# Interface mutations in a nanobody modelled against BolA-like protein 3

The starting design is a 114-residue nanobody (VHH), modelled with its CDR2 lying along an exposed strand of BolA-like protein 3 from Diploscapter pachys. All structures here, and every gain, loss or absence of change in binding, come from calculation rather than measurement.

Target sequence: MLSSGIRHFARSLCSAASKGEKLLESELRKGIEGIKHIKVEDVSGGCGASYAIQVEAASFKGLTKVQQHRRVTDTLGEHIKNIHAVTIVTKAV

Starting nanobody sequence: QVQLVESGGGLVQVGGSLRLSCVVSGSISSRSPLGWYRQAPGKRREMVADILGSNILFYAGSVKGRFTISRDNAKKTSYLQMNNVKPEDTGVYYCRLDDRGAYWGQGTQVTVSS

A model of the two together, with the target as the first chain:
């Protein structure tokens, strides 16, 4: 078994991670106004199993953390329900 | 009639670790957020960490990377693992359940000393 074949196969299985990052970022930008900083990172080695999300938005001003979190989870909807783990940090800026 | 009971608070040295537990009595949805807030003297109560179900985790920026929240839905328990604690982590830690309204525990004191 060639080592380059194993790495290529594993890379191909995990290549969907960059599309997952862009998909979640796109959904957040569509659903949350006034984003000043956003970071969506696959933290599962590129396999799309786990994500870390940071959203800093002006539209979070005046919202409690619960309200900010609900805005994020409502925006992402079913996109994150089948993901193994999602870690979210929000900030009003 | 839902009740929340925190445990695991106490004195911990800077850089040390402490694990808090919150047990919920009564019937609750596993989808209801079950998390942790804290209040330092003279400050407003602030969110530390929260967990929805078992896989959607929220953290205050000041504790991300140092604290880990987890949940055991079978035991109706939320855990807060506090690592690498700092003096600013001192305060009363409250468990909060958001299930058709907010339910709070009585709080457990965490004191970080050098």
């Amino acid at each position: 078994m060639l080592s380059s074949g194993i790495r290529h196969f594993a890379r191909s299985l995990c290549s969907a991670a960059s599309k997952g990052e862009k998909l979640l970022e796109s959904e957040l930008r569509k659903g949350i106004e006034g984003i000043k900083h956003i970071k969506v990172e696959d933290v599962s080695g590129g396999c799309g199993a786990s994500y870390a999300i940071q959203v800093e938005a002006a539209s979070f001003k005046g919202l409690t953390k619960v309200q900010q979190h609900r805005r994020v989870t409502d925006t992402l909807g079913e996109h994150i329900k089948n993901i193994h783990a999602v870690t979210i940090v929000t900030k009003a800026v | 009639q839902v009740q929340l009971v925190e445990s695991g608070g106490g004195l911990v040295q800077v850089g040390g670790s402490l694990r808090l537990s919150c047990v919920v009595s009564g019937s609750i949805s596993s989808r209801s957020p079950l998390g942790w807030y804290r209040q330092a003297p003279g400050k407003r109560r602030e969110m530390v960490a929260d967990i929805l179900g078992s896989n959607i985790l929220f953290y205050a920026g000041s504790v991300k990377g140092r604290f880990t929240i987890s949940r055991d839905n079978a035991k109706k328990t939320s855990y807060l693992q506090m690592n690498n604690v700092k003096p600013e982590d001192t305060g009363v830690y409250y468990c909060r359940l958001d299930d058709r309204g907010a339910y709070w525990g009585q709080g457990t004191q965490v004191t970080v000393s050098s």

Numbering is sequential along each chain and follows no antibody convention. In CDR2, Asn55, Leu57 and Tyr59 form backbone hydrogen bonds with the target's Val86 and Ile88, pairing as neighbouring β-strands do. Asn55 also bonds to the backbone of the target's Ile83, while Ile56 rests against its Ile80 and Phe58 against its His69, Thr73 and Ile88. From the framework, Met47 meets the target's helical Lys65 and His69, and Lys64 meets its Val89.

Each design is made from the running best, initially this starting sequence, and compared with it. Mutations, always in the nanobody, are carried forward only when they improve the prediction.

## Tyr59→Leu

Tyr59→Leu sharply decreases predicted affinity. The tyrosine lies against the target's Thr87 and pairs with Ile88 through its backbone, whereas the leucine design has no reliable placement. Leucine could make the same backbone bond, so the ring's broader surface may be what this sequence misses.

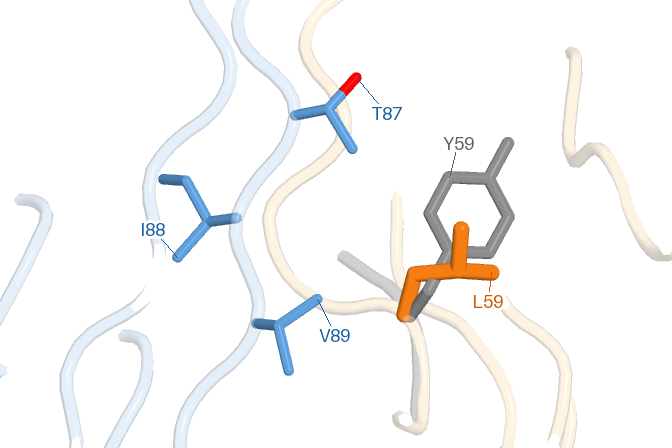
Tyr59→Leu overlaid on the earlier pose, with the old side chain gray, the new one orange and the target's Thr87, Ile88 and Val89 blue. Throughout, dashed lines are the polar contacts of just the one model drawn; the description keeps to bonds found in a majority of the models.

## Asn55→Gln and Leu57→Val

Together, Asn55→Gln and Leu57→Val are expected to reduce affinity greatly. Both original residues pair with the target's strand, and the docking becomes uncertain without them. Glutamine's extra carbon may carry the amide past the target's Ile83 backbone, but the shorter, branched valine could equally be responsible.

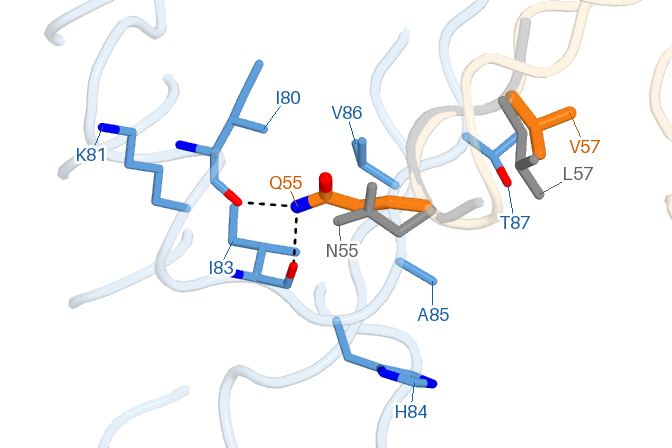
Asn55→Gln and Leu57→Val beside target residues Ile83 to Thr87.

## Asn55→Phe and Ala102→Ser

With Asn55→Phe and Ala102→Ser, computed binding goes down steeply, and no dependable pose emerges. Ala102, in CDR3, has no lasting contact with the target. Suspicion therefore falls on position 55, where a phenyl ring cannot replace the amide's hydrogen bond, although the two mutations are not separated.

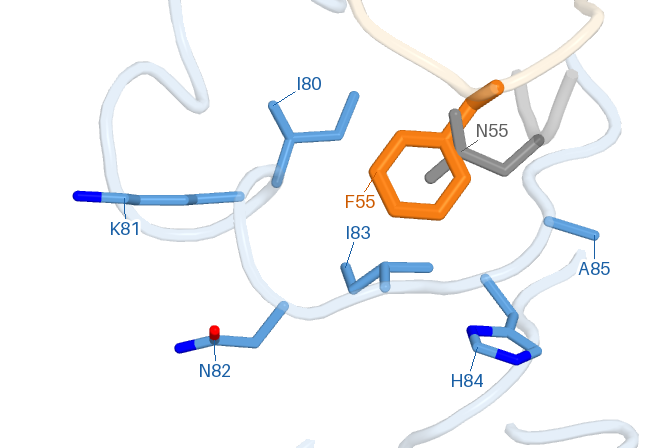
Asn55→Phe near target residues Ile80 to Ala85.

## Asn55→Phe and Asp98→Glu

Combining Asn55→Phe with Asp98→Glu is predicted to destabilize the complex severely. Asp98, in CDR3, only grazes the target's Val66, and glutamate preserves its charge. The model again fails to settle on an arrangement, which points tentatively to the mutation shared with the previous design.

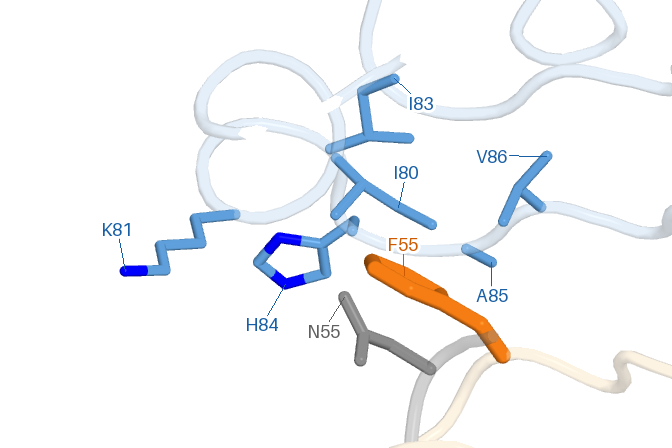
Asn55→Phe with the target's Ile80, Ile83, His84 and Val86.

## Asn55→Ile

Asn55→Ile alone causes a large decrease in predicted affinity and leaves the binding mode unresolved. Isoleucine is close to asparagine in size but has no polar group to offer the target's Ile83 backbone. A short hydrogen-bonding side chain probably helps secure this end of the strand pairing.

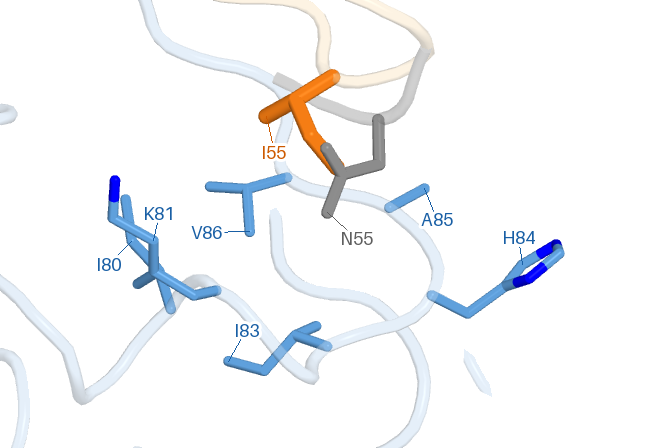
Asn55→Ile superimposed on the earlier pose, near the target's Ile83, His84 and Val86.

## Pro33→Trp

Pro33→Trp is expected to enhance affinity, and this design becomes the running best. The CDR1 proline makes no steady contact, but the much larger indole reaches the target's helix at His69, Arg70 and Thr73. A broad aromatic face suits both a histidine ring and the long stem of an arginine.

Other contacts appear with it: the nanobody's Asp50 hydrogen-bonds to the target's His69, its Leu52 meets Thr73, and its Phe58 gains Val72. The tryptophan seems to seat the whole surface more closely against the helix.

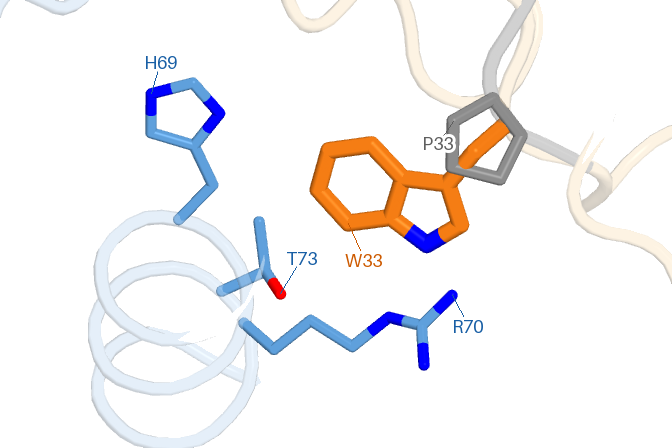
Pro33→Trp beside the target's His69, Arg70 and Thr73.

## Asn55→Phe and Phe58→Tyr

Computed binding goes far down with Asn55→Phe and Phe58→Tyr, and the nanobody's position becomes uncertain. Besides removing the amide at 55, this design adds a hydroxyl to the ring lying among the target's His69, Val72, Thr73 and Ile88. That group may be hard to accommodate, but its cost is not isolated.

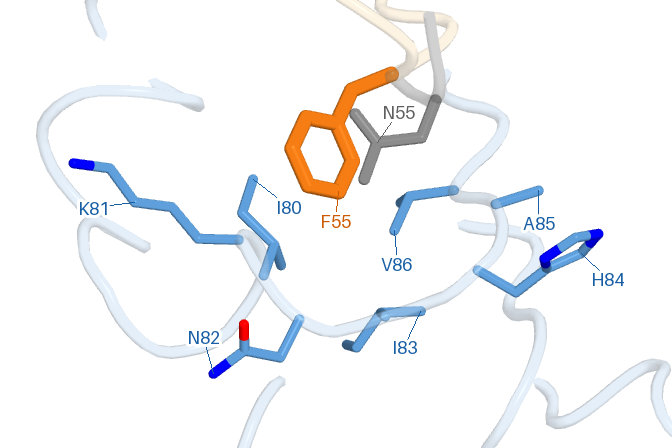
Asn55→Phe placed on the earlier pose, alongside target residues Ile80 to Val86.

## Leu52→Ser and Ile56→Val

Leu52→Ser with Ile56→Val is predicted to destabilize the complex strongly. Leu52 covers the target's Thr73 and Ile56 touches its Ile80, but the new design yields no trustworthy interface. Both mutations remove nonpolar surface, with serine the more drastic change in size and polarity.

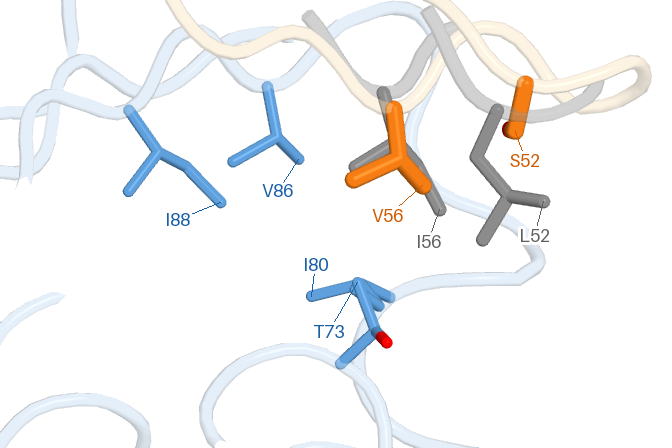
Leu52→Ser and Ile56→Val overlaid on the earlier pose, with the target's Thr73, Ile80, Val86 and Ile88.

## Arg31→Ser and Tyr59→Leu

Predicted affinity decreases greatly when Arg31→Ser accompanies Tyr59→Leu. Arg31, in CDR1, has no persistent target contact to lose, while Tyr59 still lies against the target's Thr87. The pose is indeterminate, as it is with Tyr59→Leu alone, suggesting that Trp33 is not enough to support leucine there.

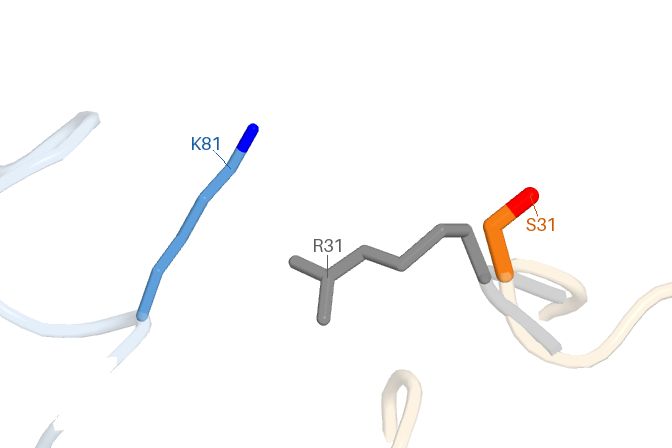
Arg31→Ser superimposed on the earlier pose, with the target's Lys81.

## Arg31→Lys and Leu57→Met

Arg31→Lys and Leu57→Met are expected to enhance affinity greatly, and both join Trp33 in the running best. Met57 keeps the backbone bonds to the target's Val86 and Ile88 and adds side-chain contact with Thr87. The nanobody's Phe58 now also reaches the target's Thr90.

Methionine is long, flexible and unbranched, which may let it lie across the strand more readily than leucine. Lys31, like the arginine, makes no steady contact. The contacts thus point to Met57, though neither mutation is tested alone.

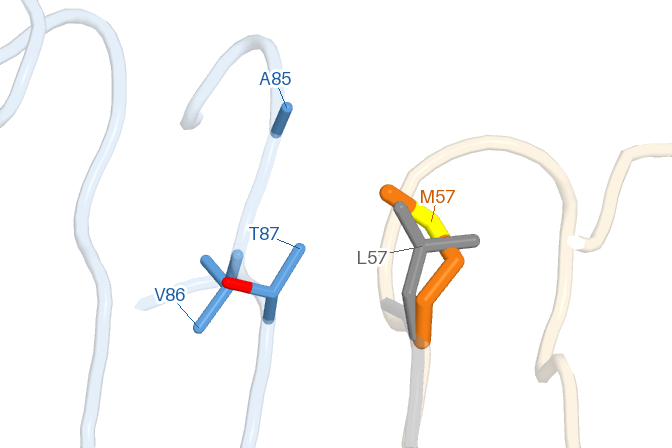
Leu57→Met beside the target's Ala85, Val86 and Thr87.

## Asn55→Phe

On its own, Asn55→Phe decreases predicted affinity, and asparagine is retained. In the running best, Asn55 hydrogen-bonds to the backbone of the target's Lys81 as well as Ile83. Phenylalanine loses both bonds, keeps the main-chain pairing with Val86 and leans against His84. This time the complex holds a defined pose and the exchange is visible: the new ring contact apparently does not repay the lost polar ones.

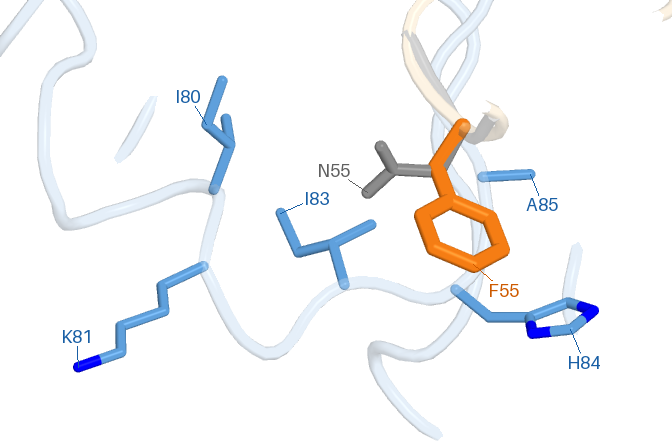
Asn55→Phe near the target's Lys81, Ile83 and His84.

## Asn55→Leu and Phe58→Asn

Asn55→Leu and Phe58→Asn send computed binding steeply down, leaving no credible docking. Leucine cannot hydrogen-bond through its side chain to the target's loop, and asparagine is a small, polar substitute for a ring that spans the target's helix and strand. Either loss could account for the result.

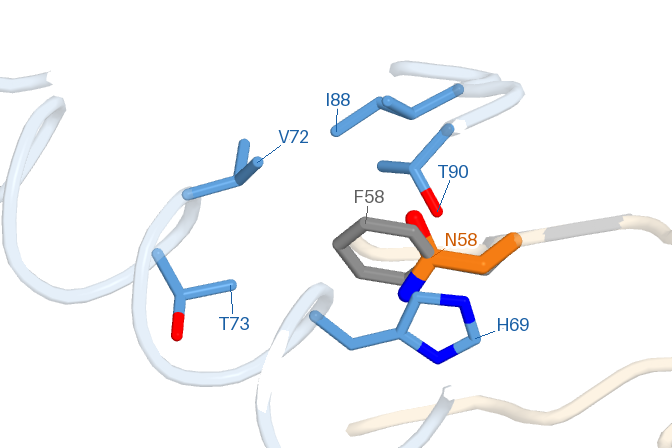
Phe58→Asn placed on the earlier pose, among the target's His69, Val72, Thr73, Ile88 and Thr90.

## Ile56→Val and Tyr59→Leu

The pair Ile56→Val and Tyr59→Leu is predicted to stabilize the complex, and both mutations pass into the running best. Val56 keeps the contact with the target's Ile80 and adds Val86, perhaps because the smaller side chain nestles closer. Leu59 preserves both the tyrosine's contact with Thr87 and its backbone bond to Ile88.

Each mutation has already appeared in a design with much lower predicted affinity, so context matters. With Met57 now also against the target's Thr87, a large ring at 59 may be less necessary. The gain cannot be assigned to either mutation individually.

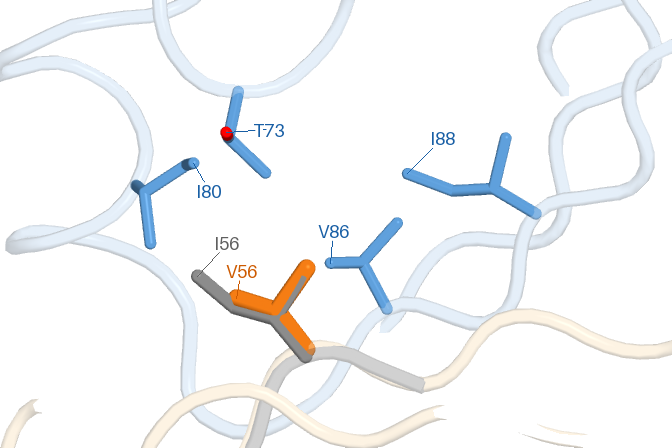
Ile56→Val with the target's Thr73, Ile80, Val86 and Ile88.

## Phe58→Met and Leu59→Arg

Phe58→Met plus Leu59→Arg is expected to reduce affinity substantially. Methionine remains nonpolar but lacks the flat ring that lies between the target's His69 and Ile88, and arginine brings a charge to the position beside Thr87. With no well-defined pose, their contributions cannot be distinguished.

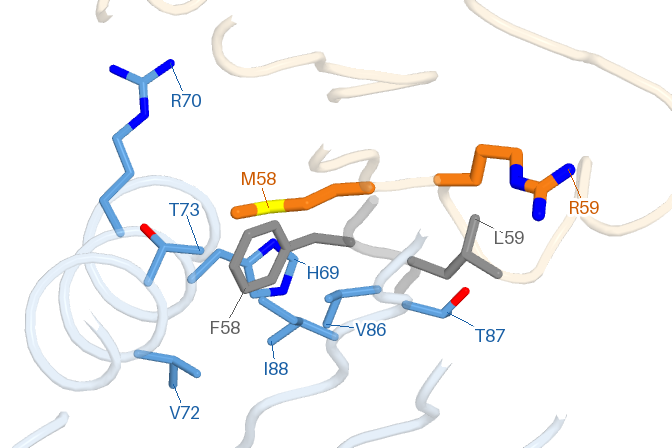
Phe58→Met and Leu59→Arg near the target's His69, Val72, Thr73, Thr87 and Ile88.

## Asp50→Gly and Phe58→Arg

A large decrease in predicted affinity follows Asp50→Gly and Phe58→Arg, and the nanobody cannot be placed reliably. Glycine removes the side chain that hydrogen-bonds to the target's His69. Arginine puts a positive charge where phenylalanine meets the target's nonpolar Val72 and Ile88, close to Arg70. Both changes plausibly weaken the hold on the helix.

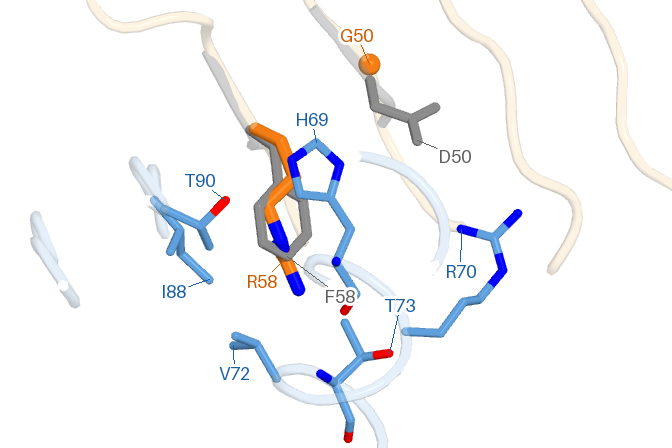
Asp50→Gly and Phe58→Arg overlaid on the earlier pose, with the target's His69, Arg70, Val72 and Ile88.

## Val56→Pro and Leu59→Val

With Val56→Pro and Leu59→Val, computed binding goes down markedly and the interface is no longer defined. Val56, which touches the target's Ile80 and Val86, sits between two strand-pairing residues, where proline's constrained backbone could distort the chain. The shorter valine at 59 may also cover the target's Thr87 less well.

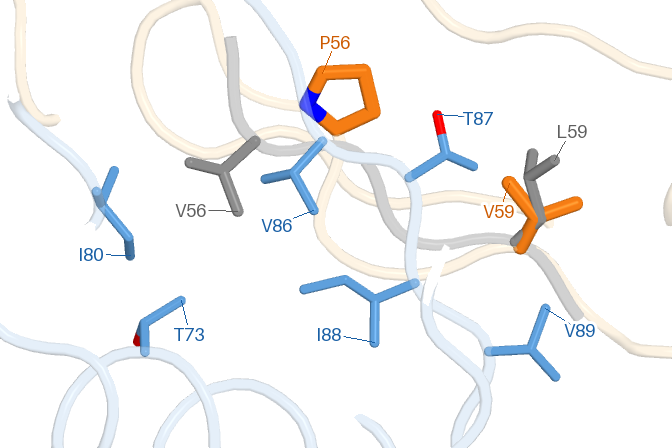
Val56→Pro and Leu59→Val superimposed on the earlier pose, with the target's Ile80 and Val86 to Val89.

## Trp33→Asn and Met57→Leu

Trp33→Asn together with Met57→Leu is predicted to destabilize the complex greatly. Asparagine is too small to cover the target's His69, Arg70 and Thr73 as the indole does, and position 57 reverts to a residue that earlier lacked the Thr87 contact. The resulting pose is uncertain, consistent with weakening the helix and strand contacts at once.

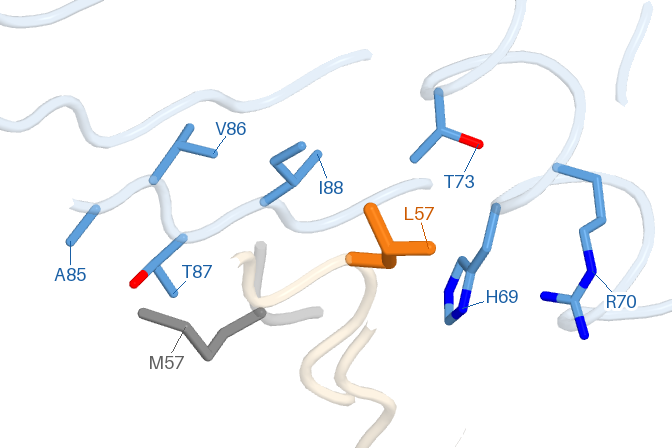
Met57→Leu placed on the earlier pose, with target residues including Ala85 to Ile88.

## Leu59→Arg

Leu59→Arg by itself is expected to reduce affinity sharply. Arginine nevertheless keeps the contact with the target's Thr87 and the backbone bond to Ile88. Nearby, the nanobody's Met57 gains the target's Ala85 while its Val56 loses Val86. These modest shifts do not explain so large a drop, although the added charge may be unfavourable here.

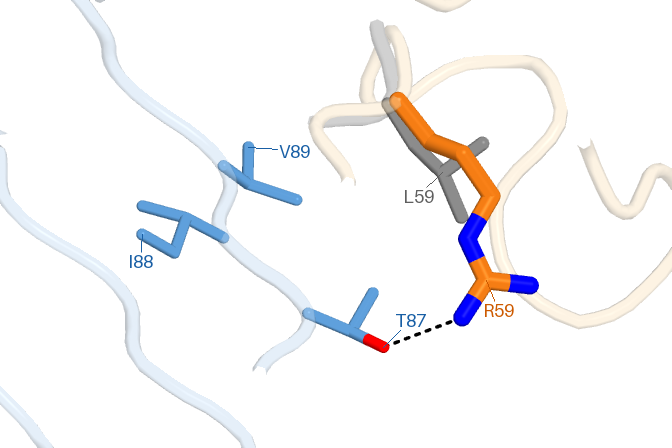
Leu59→Arg beside the target's Thr87, Ile88 and Val89.

## Phe58→Ile and Asp98→Thr

Predicted affinity decreases steeply with Phe58→Ile and Asp98→Thr, and no convincing pose remains. In the running best, Asp98 forms a salt bridge with the target's Arg70, which neutral threonine cannot reproduce. Isoleucine also has less reach than the ring extending from the target's His69 to Thr90. Either or both may matter.

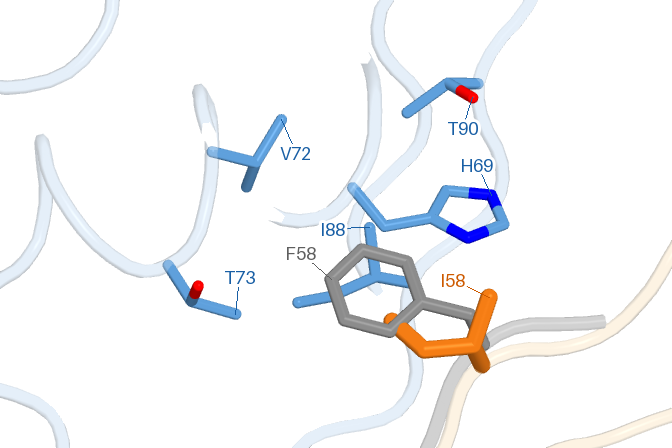
Phe58→Ile overlaid on the earlier pose, among the target's His69, Val72, Thr73, Ile88 and Thr90.

## What the target asks of a binder

The best design overall carries Arg31→Lys, Pro33→Trp, Ile56→Val, Leu57→Met and Tyr59→Leu. Its predicted affinity is far higher than the starting design's, and its interface is modelled with confidence.

Final nanobody sequence: QVQLVESGGGLVQVGGSLRLSCVVSGSISSKSWLGWYRQAPGKRREMVADILGSNVMFLAGSVKGRFTISRDNAKKTSYLQMNNVKPEDTGVYYCRLDDRGAYWGQGTQVTVSS

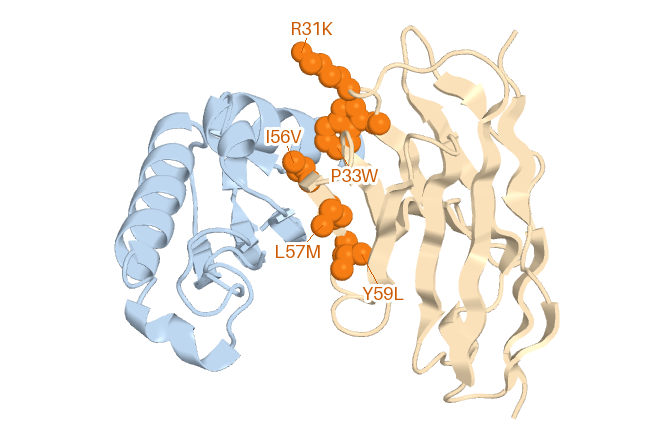
The whole final complex, with the target pale blue, the nanobody pale orange and the side chains that differ from the start as orange spheres.

The predictions favour a binder that pairs with the target's strand at Val86 and Ile88 while covering the adjacent helix. Along the strand, they prefer asparagine at nanobody position 55, bonding to the target's Ile83 backbone, followed by uncharged, largely nonpolar side chains: Val56 against Ile80 and Val86, and Met57 and Leu59 against Thr87. Leucine at 59 succeeds only in the design that also has Lys31, Val56 and Met57.

At the helix, the clearest single gain comes from a large aromatic at position 33, over the target's His69, Arg70 and Thr73. Phe58 bridges helix and strand, and every design replacing it fares much worse, although each also carries a second mutation. The nanobody's Met47 and Leu52 extend the nonpolar cover, while its Asp50 and Asp98 supply acidic partners for the target's His69 and Arg70.

The predictions argue most directly against hydrophobic replacements for Asn55 and against arginine at 59. Less certainly, they also disfavour proline within the paired strand, shrinking Trp33 or Leu52, replacing Phe58 and removing either aspartate.